# Mutating an antibody Fv against the quinol monooxygenase YgiN

The target is YgiN, a bacterial quinol monooxygenase from Pseudomonadota. The site spans helices, strands and connecting loops, with a mix of hydrophobic and charged side chains.

Target sequence: MIVRTACLEGTVKPEDIDRFDAFIASEVVPLMKRFPGVRSVRVMRAQAVEDNGPMLHMTFESVYDTVDAMDHAFAHPVRQMLKRKMAEAMPLFEGRLFHITQKLLADEPVLATPELRGTDGSQES

Starting Fv: VH: QVQLVQSGAEVKKPGASVKVSCKASGYTFTSFSLNWVRQAPGQGLEWMGEIWPYFGFAYYDEKFQGRVTMTRDTSISTAYMELSRLRSDDTAVYYCARRPSIRRFVLAYWGQGTTVTVSS VL: DIQMTQSPSFLSASVGDRVTITCRASQSISNYLAWYQQKPEKAPKRLIYKASNLASGVPSRFSGSGSGTEFTLTISSLQPEDFATYYCQQRYKKPWTFGQGTKLEIK

Computed backbone of the complex, before any changes:
Amino acid sequence: MIVRTACLEGTVKPEDIDRFDAFIASEVVPLMKRFPGVRSVRVMRAQAVEDNGPMLHMTFESVYDTVDAMDHAFAHPVRQMLKRKMAEAMPLFEGRLFHITQKLLADEPVLATPELRGTDGSQES
Amino acid sequence: QVQLVQSGAEVKKPGASVKVSCKASGYTFTSFSLNWVRQAPGQGLEWMGEIWPYFGFAYYDEKFQGRVTMTRDTSISTAYMELSRLRSDDTAVYYCARRPSIRRFVLAYWGQGTTVTVSS
Amino acid sequence: DIQMTQSPSFLSASVGDRVTITCRASQSISNYLAWYQQKPEKAPKRLIYKASNLASGVPSRFSGSGSGTEFTLTISSLQPEDFATYYCQQRYKKPWTFGQGTKLEIK
């Protein structure tokens, strides 16, 4: 599987953060979900940047089965709709925009401990 | 190195339009907004607007609303500013400019400027 | 729009003098203020960002201070190359308005 991530590296001023987040959630995320073949979307605002890491403000992840599926999705008119909506928010942001395409190596759920699952019995045979 | 190279001087009549180009090199063109700033002779600097080349959409100062259009061609890393229905008080040097990298709220990279003269 | 007013508009000084240029915002801009130097027929050149941070390659005789609505640019000992026009610009809220400029000339 492939993850396409858009990265906003920089700043939204503190007084604008709530308005920016609200706009992303209400106007941008619904469009991200309409890309053909997209499996899931995730948008995250950085809580803290540690170890002098990149000053990421927000990341936008979209998951596809393959690069070909992603390329097909990116040809759909919804991409221009997304760009238009995102552009409405960009006046509140100063910094750098860049993208990463990643191969998903693992996506494993973490289940409850096995002892919780098997506490009420053993089998006879 | 980051460079912004603008088109040459223009002489126009009132009522005409002008389109100034700004070719960027030395960085990923779509990663930063480009600003347009003008300066009338003997006057101060005036911010006109900005375009994010990735999105292809611009934000304009309201005093230019309806007369300015900012566009770009990402295949040649070039931004454009078009000003229509020109008046004599649009005579100015027009600059494109870009911020430095992260955390610095300032315009660091400037084009050489394009002189536009509007006269009858 | 946030109006930026510089004072003085014109300043005459001698090499070696200490000069101060003031920039006043019509509303609070926190510390989102930039200073530029411009020489005749040249593009502006950055000096200061976020009110007090010296840009790369700018001599240490330049300093900036202030927050809220009042900001200053100080040149501690003028050099011949410092005779220019100086502009402030607020970076708090679009449009990114400039001050009207301060022309610094040799006395």

None of these binders has been made or assayed; structures and outcomes alike are computed. H: and L: mark the antibody's heavy and light chains, unprefixed residues belong to the target, and numbering is sequential along each chain. Each variant is compared with the parent sequence, meaning the best design up to that point.

## 1. H:Thr30→Ala and H:Phe32→Gln

In CDR-H1, H:Thr30 grazes Leu97 and H:Phe32 rests against Arg96. One would expect this variant to bind far more weakly than the parent sequence, so it is dropped. No reliable bound model emerges. Losing an aromatic face against arginine is a plausible cause, though the two mutations cannot be separated.

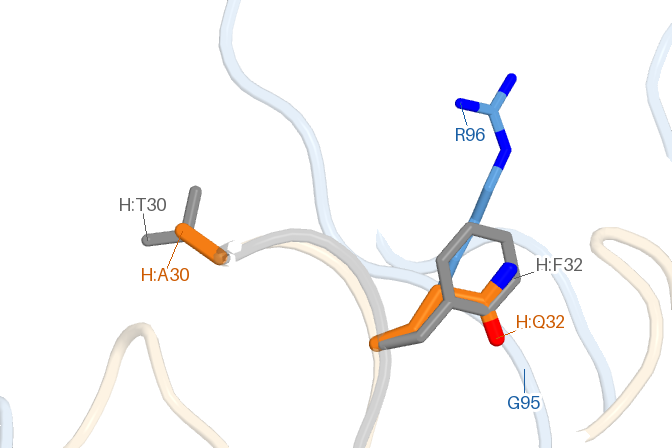
H:Phe32→Gln and H:Thr30→Ala near Gly95 and Arg96, with old side chains gray, new ones orange and target residues blue. Each close-up shows one of several predicted models, with close polar atoms joined by dashes; a bond that most other predictions lack is treated as absent in the text.

## 2. H:Pro100→Ile and L:Trp96→Leu

H:Pro100 in CDR-H3 has no lasting target contact, while L:Trp96 in CDR-L3 leans on Glu94. The pair is predicted to enhance affinity, and both mutations enter the parent sequence.

Neither new side chain settles against the target. H:Ser31 gains packing with Arg96, while contacts to Gly95, Thr11 and Lys13 are lost elsewhere. That does not explain the gain; perhaps replacing a rigid proline or a bulky indole lets the loops sit more comfortably.

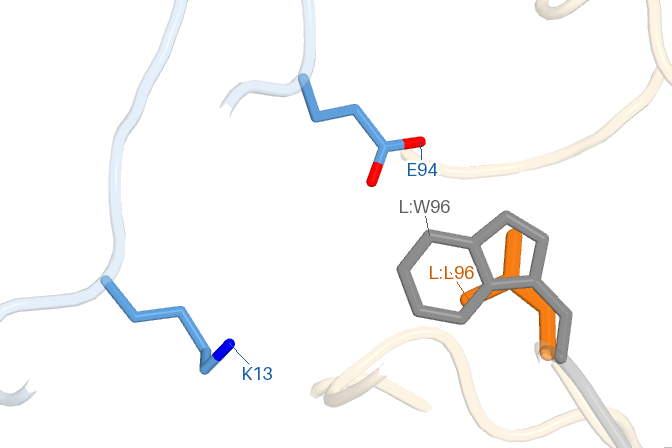
L:Trp96→Leu, shown with Lys13 and Glu94.

## 3. H:Ser101→Thr

H:Ser101 in CDR-H3 makes no persistent contact with the target. With threonine here, predicted binding is diminished, so serine stays. The threonine also stays off the target, while L:Lys94 gains a salt bridge to Glu94 and H:Ser31 loses its Arg96 packing. The extra methyl may act indirectly, through loop shape.

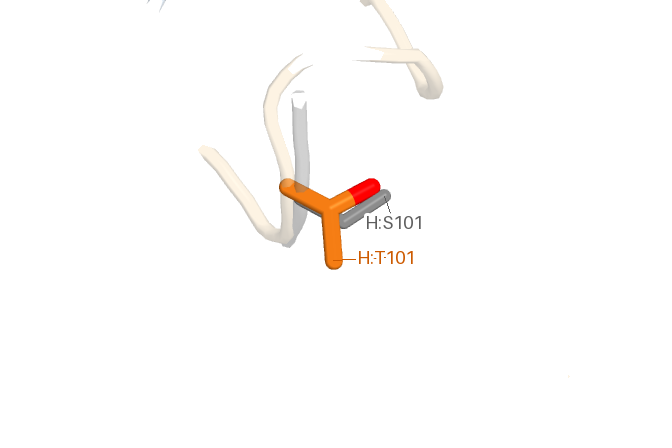
H:Ser101→Thr, with no target residue near enough to draw.

## 4. H:Phe55→Tyr

H:Phe55 in CDR-H2 nestles among Lys83, Met86, Ala87, Met90 and Leu97. Tyrosine is likely a large setback for predicted binding and is rejected. The complex cannot be modelled with confidence. In such nonpolar surroundings, the added hydroxyl probably lacks either room or a hydrogen-bond partner.

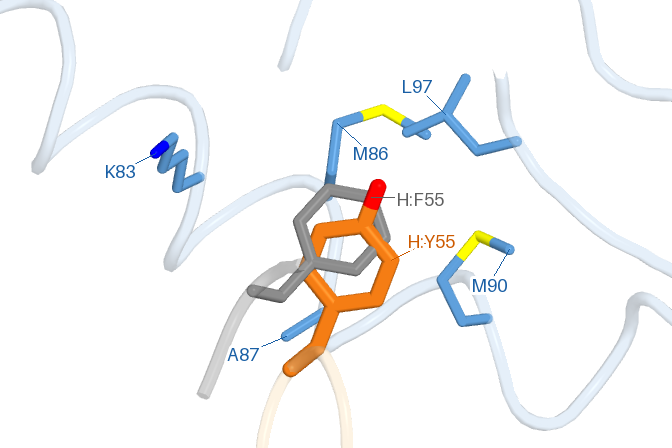
H:Phe55→Tyr among Lys83, Met86, Ala87, Met90 and Leu97.

## 5. H:Tyr54→Glu and H:Ile102→Met

H:Tyr54 in CDR-H2 lies against Lys83, Leu97 and His99, hydrogen-bonding to the histidine. H:Ile102 in CDR-H3 touches Glu9 and Arg96. This variant's computed grip is far looser than before, and the parent sequence stands. There is no trustworthy structure to inspect. Glutamate would give up the ring's packing and be costly to bury beside Leu97, but the methionine may contribute too.

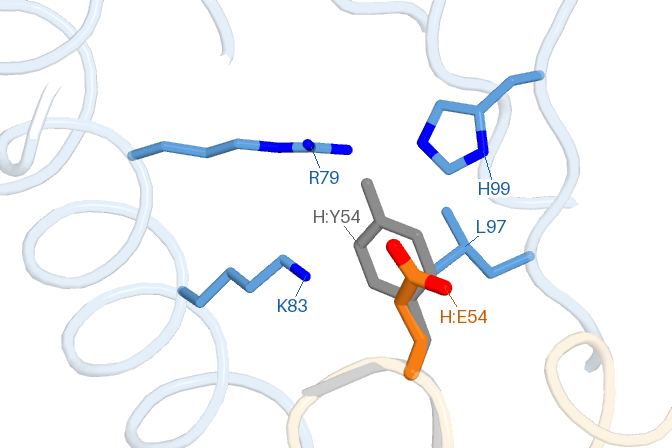
H:Tyr54→Glu beside Arg79, Lys83, Leu97 and His99.

## 6. H:Ile100→Val and L:Leu96→Tyr

Neither of these CDR3 residues holds a steady target contact. One would expect the variant to bind more weakly than the parent sequence, so isoleucine and leucine remain. The tyrosine does hydrogen-bond to Glu94, a reminder that an added bond need not mean a net gain. Both aromatics seen at this light-chain position accompany poorer predictions than leucine, but each comes with a different residue at H:100.

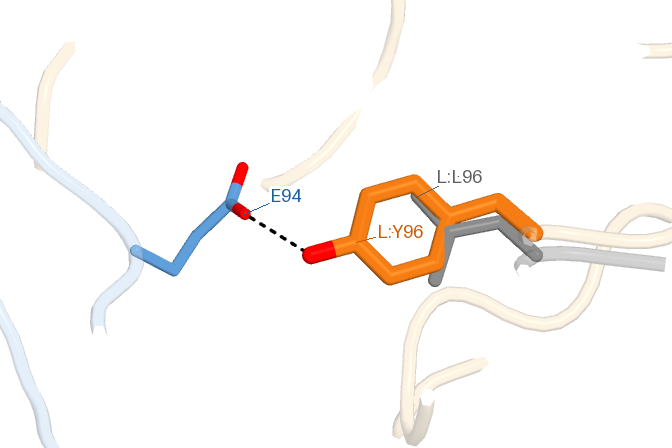
L:Leu96→Tyr next to Glu94.

## 7. H:Trp52→Gln

H:Trp52 in CDR-H2 covers Met90 and Phe93. Glutamine is predicted to reduce affinity sharply and is discarded. No convincing binding mode is found. A smaller, polar amide presumably cannot replace the broad indole surface over these hydrophobic residues.

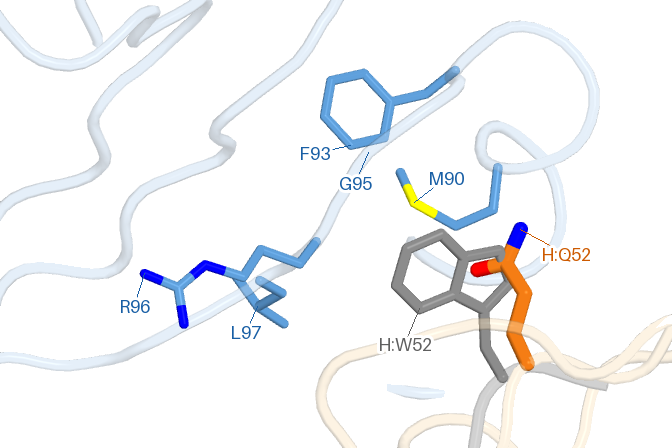
H:Trp52→Gln with Met90, Phe93, Gly95, Arg96 and Leu97.

## 8. H:Ser31→Arg and L:Tyr92→Phe

H:Ser31 in CDR-H1 touches Arg96 and hydrogen-bonds to the Leu97 backbone. L:Tyr92 in CDR-L3 has both packing and hydrogen bonds with Lys13 and Glu15. In the double mutant, predicted binding is greatly diminished, and neither mutation is kept.

Its placement on the target is uncertain. Arginine could crowd the backbone pairing and repel Arg96, while phenylalanine lacks the hydroxyl that probably engages Glu15. Either could be responsible.

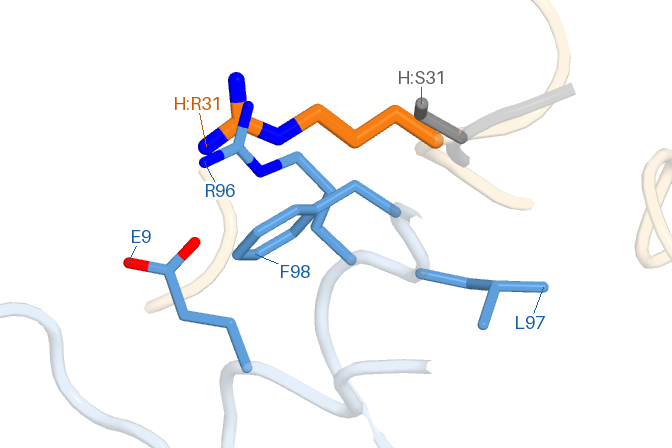
H:Ser31→Arg overlaid on the parent's pose, near Glu9, Arg96, Leu97 and Phe98.

## 9. H:Phe57→Arg and L:Lys93→Glu

H:Phe57 in CDR-H2 lies along the helical residues Lys83, Arg84 and Ala87, and L:Lys93 in CDR-L3 just brushes Lys13. The pair is likely a major setback for predicted binding and is set aside. No dependable complex results. Arginine would bring positive charge to an already basic stretch, although the light-chain charge reversal could matter as much.

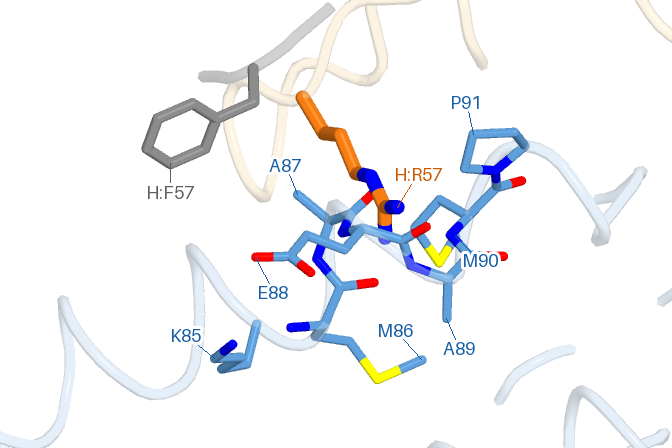
H:Phe57→Arg overlaid on the parent's pose, with target residues Lys85 through Pro91.

## 10. H:Leu107→Lys

H:Leu107, near the end of CDR-H3, has no stable target contact. The lysine variant's modelled grip is tighter than before, and it becomes the parent sequence.

The lysine makes no steady contact either, but the loop's interactions shift. The H:Ser101 backbone hydrogen-bonds to Glu94, H:Arg104 forms a salt bridge with Glu9, and H:Ile102 trades Arg96 for Gly10. H:Arg99 loses its packing and salt bridge with Glu94. The benefit seems to come from repositioning CDR-H3.

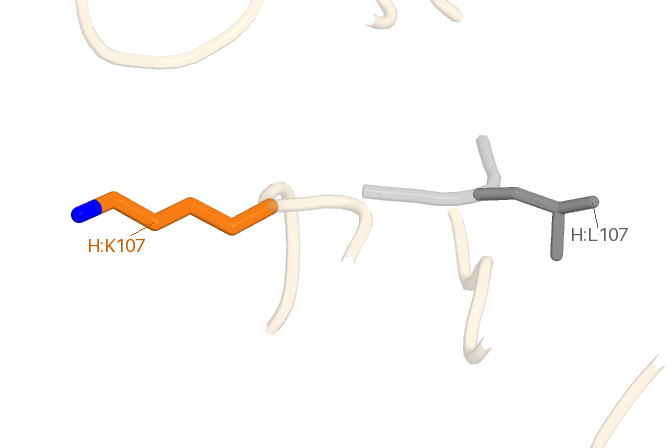
H:Leu107→Lys, with the earlier binder overlaid on the new pose and no target residue near enough to draw.

## 11. H:Ser101→Thr

This mutation returns in a new setting, with the H:Ser101 backbone now bonded to Glu94. One would expect the variant to bind about as tightly as the parent sequence, which is retained. Threonine keeps that bond and adds another to Glu94, for no evident gain. The contrast with variant 3 suggests that its cost depends on how the loop sits.

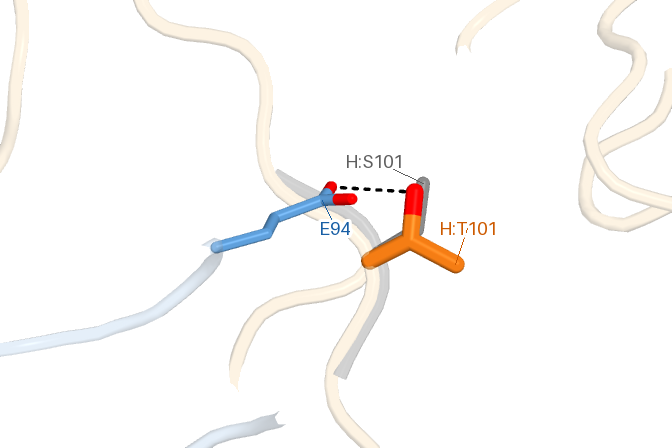
H:Ser101→Thr beside Glu94.

## 12. H:Arg99→Leu and L:Arg91→Glu

H:Arg99 in CDR-H3 now only skims Glu94, while L:Arg91 in CDR-L3 forms a salt bridge with it. Together the mutations are predicted to enhance affinity, and both are carried forward.

H:Leu99 hardly reaches Glu94, and L:Glu91 puts a like charge near it, which is normally unfavorable. However, L:Lys50 now supplies a salt bridge to Glu94, and H:Ile102 moves onto that residue from Glu9 and Gly10. L:Lys94 loses its hydrogen bond to the Pro91 backbone. Removing two arginines may relieve crowding of positive charge among the loops, but neither mutation can be credited alone.

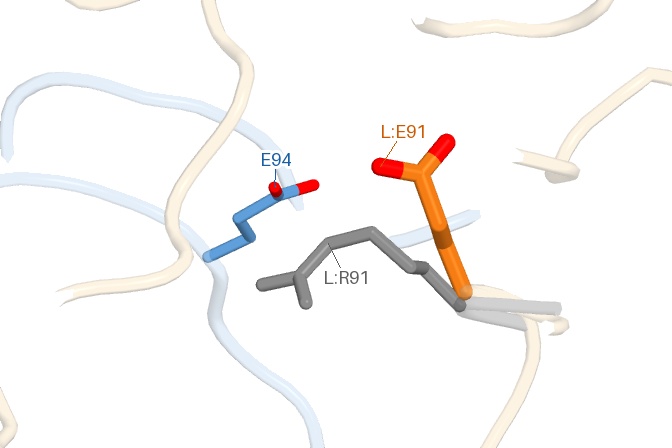
L:Arg91→Glu beside Glu94.

## 13. L:Lys93→Asp

L:Lys93 still makes only glancing contact with Lys13. With aspartate, predicted binding is severely diminished, so lysine stays. No reliable pose emerges, and so slight a contact does not explain the loss. Aspartate might distort CDR-L3 or be repelled by acidic residues such as Glu15. Repulsion would also fit the glutamate in variant 9.

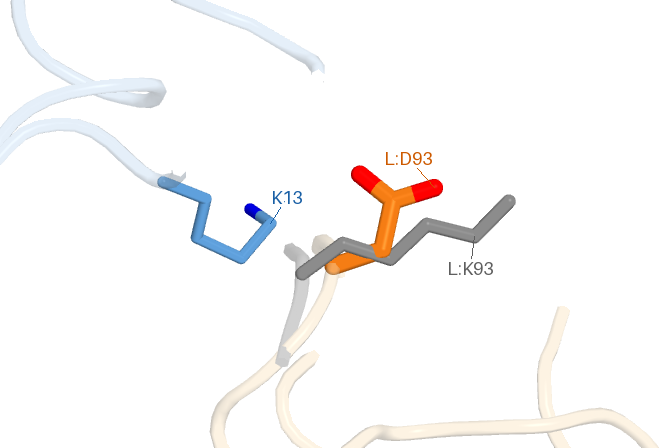
L:Lys93→Asp overlaid on the parent's pose, near Lys13.

## 14. H:Val106→Pro and L:Lys93→Asp

H:Val106 in CDR-H3 has no regular target contact, and L:Lys93 sits at the fringe of Lys13. This combination is likely a large setback for predicted binding and is dropped. The bound arrangement is again unresolved. Since aspartate alone suffices for a large loss, little can be said about the proline.

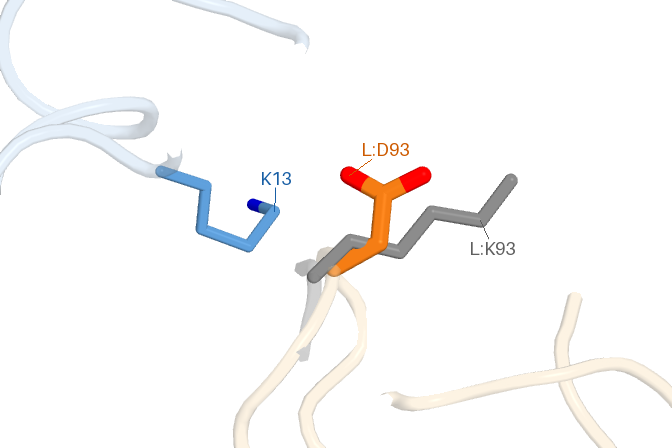
L:Lys93→Asp in the double mutant, overlaid on the parent's pose near Lys13.

## 15. H:Ser101→Thr

H:Ser101 now hydrogen-bonds to Glu94 through both backbone and side chain. The threonine variant's predicted grip is not appreciably tighter or looser than before, so serine remains. Threonine keeps only the backbone bond, while H:Ile102 regains Glu9 and Gly10. These changes may roughly cancel.

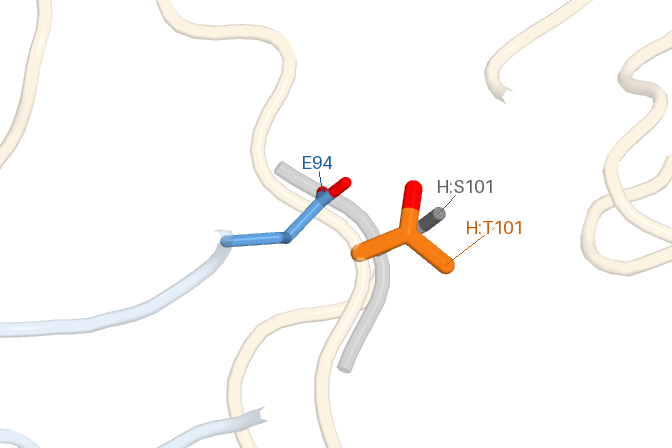
H:Ser101→Thr, shown with Glu94.

## What this target wants from a binder

The best design is variant 12, predicted to bind far better than the start. It carries H:Arg99→Leu, H:Pro100→Ile, H:Leu107→Lys, L:Arg91→Glu and L:Trp96→Leu.

Final Fv: VH: QVQLVQSGAEVKKPGASVKVSCKASGYTFTSFSLNWVRQAPGQGLEWMGEIWPYFGFAYYDEKFQGRVTMTRDTSISTAYMELSRLRSDDTAVYYCARLISIRRFVKAYWGQGTTVTVSS VL: DIQMTQSPSFLSASVGDRVTITCRASQSISNYLAWYQQKPEKAPKRLIYKASNLASGVPSRFSGSGSGTEFTLTISSLQPEDFATYYCQQEYKKPLTFGQGTKLEIK

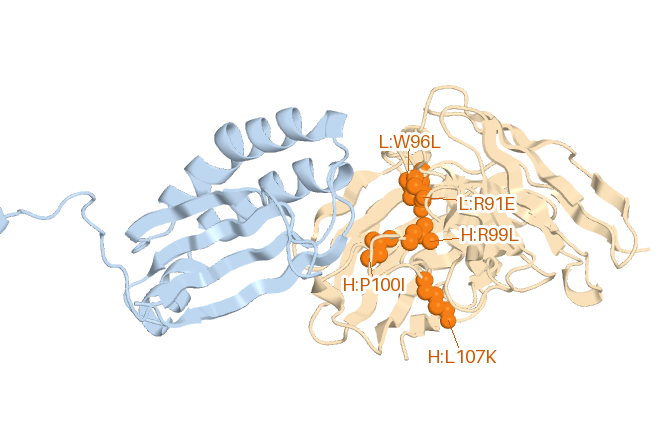
The final complex, with the target pale blue, the binder pale orange and side chains that differ from the start as orange spheres.

The predictions favor an aromatic CDR-H2: H:Trp52 over Met90 and Phe93, H:Phe55 among Met86, Ala87, Met90 and Leu97, H:Tyr54 at His99, and H:Phe57 along the basic helix. The evidence is cleanest for H:Trp52 and H:Phe55, each mutated alone. Paired mutations more tentatively support a small H:Ser31 at the Leu97 backbone, aromatic H:Phe32 on Arg96, and hydroxyl-bearing L:Tyr92 at Lys13 and Glu15.

Around Glu94, the favored model uses aliphatic packing from H:Ile100 and H:Ile102, hydrogen bonds from H:Ser101 and a salt bridge from L:Lys50. The gains come with CDR3 mutations that appear to work largely indirectly, and only lysine at H:107 is isolated as beneficial.

The predictions argue against glutamine at H:52, an added hydroxyl at H:55 and an acidic residue at L:93, and they show no advantage for threonine at H:101. Overall, they favor leaving the aromatic contacts intact and adjusting the loops around Glu94.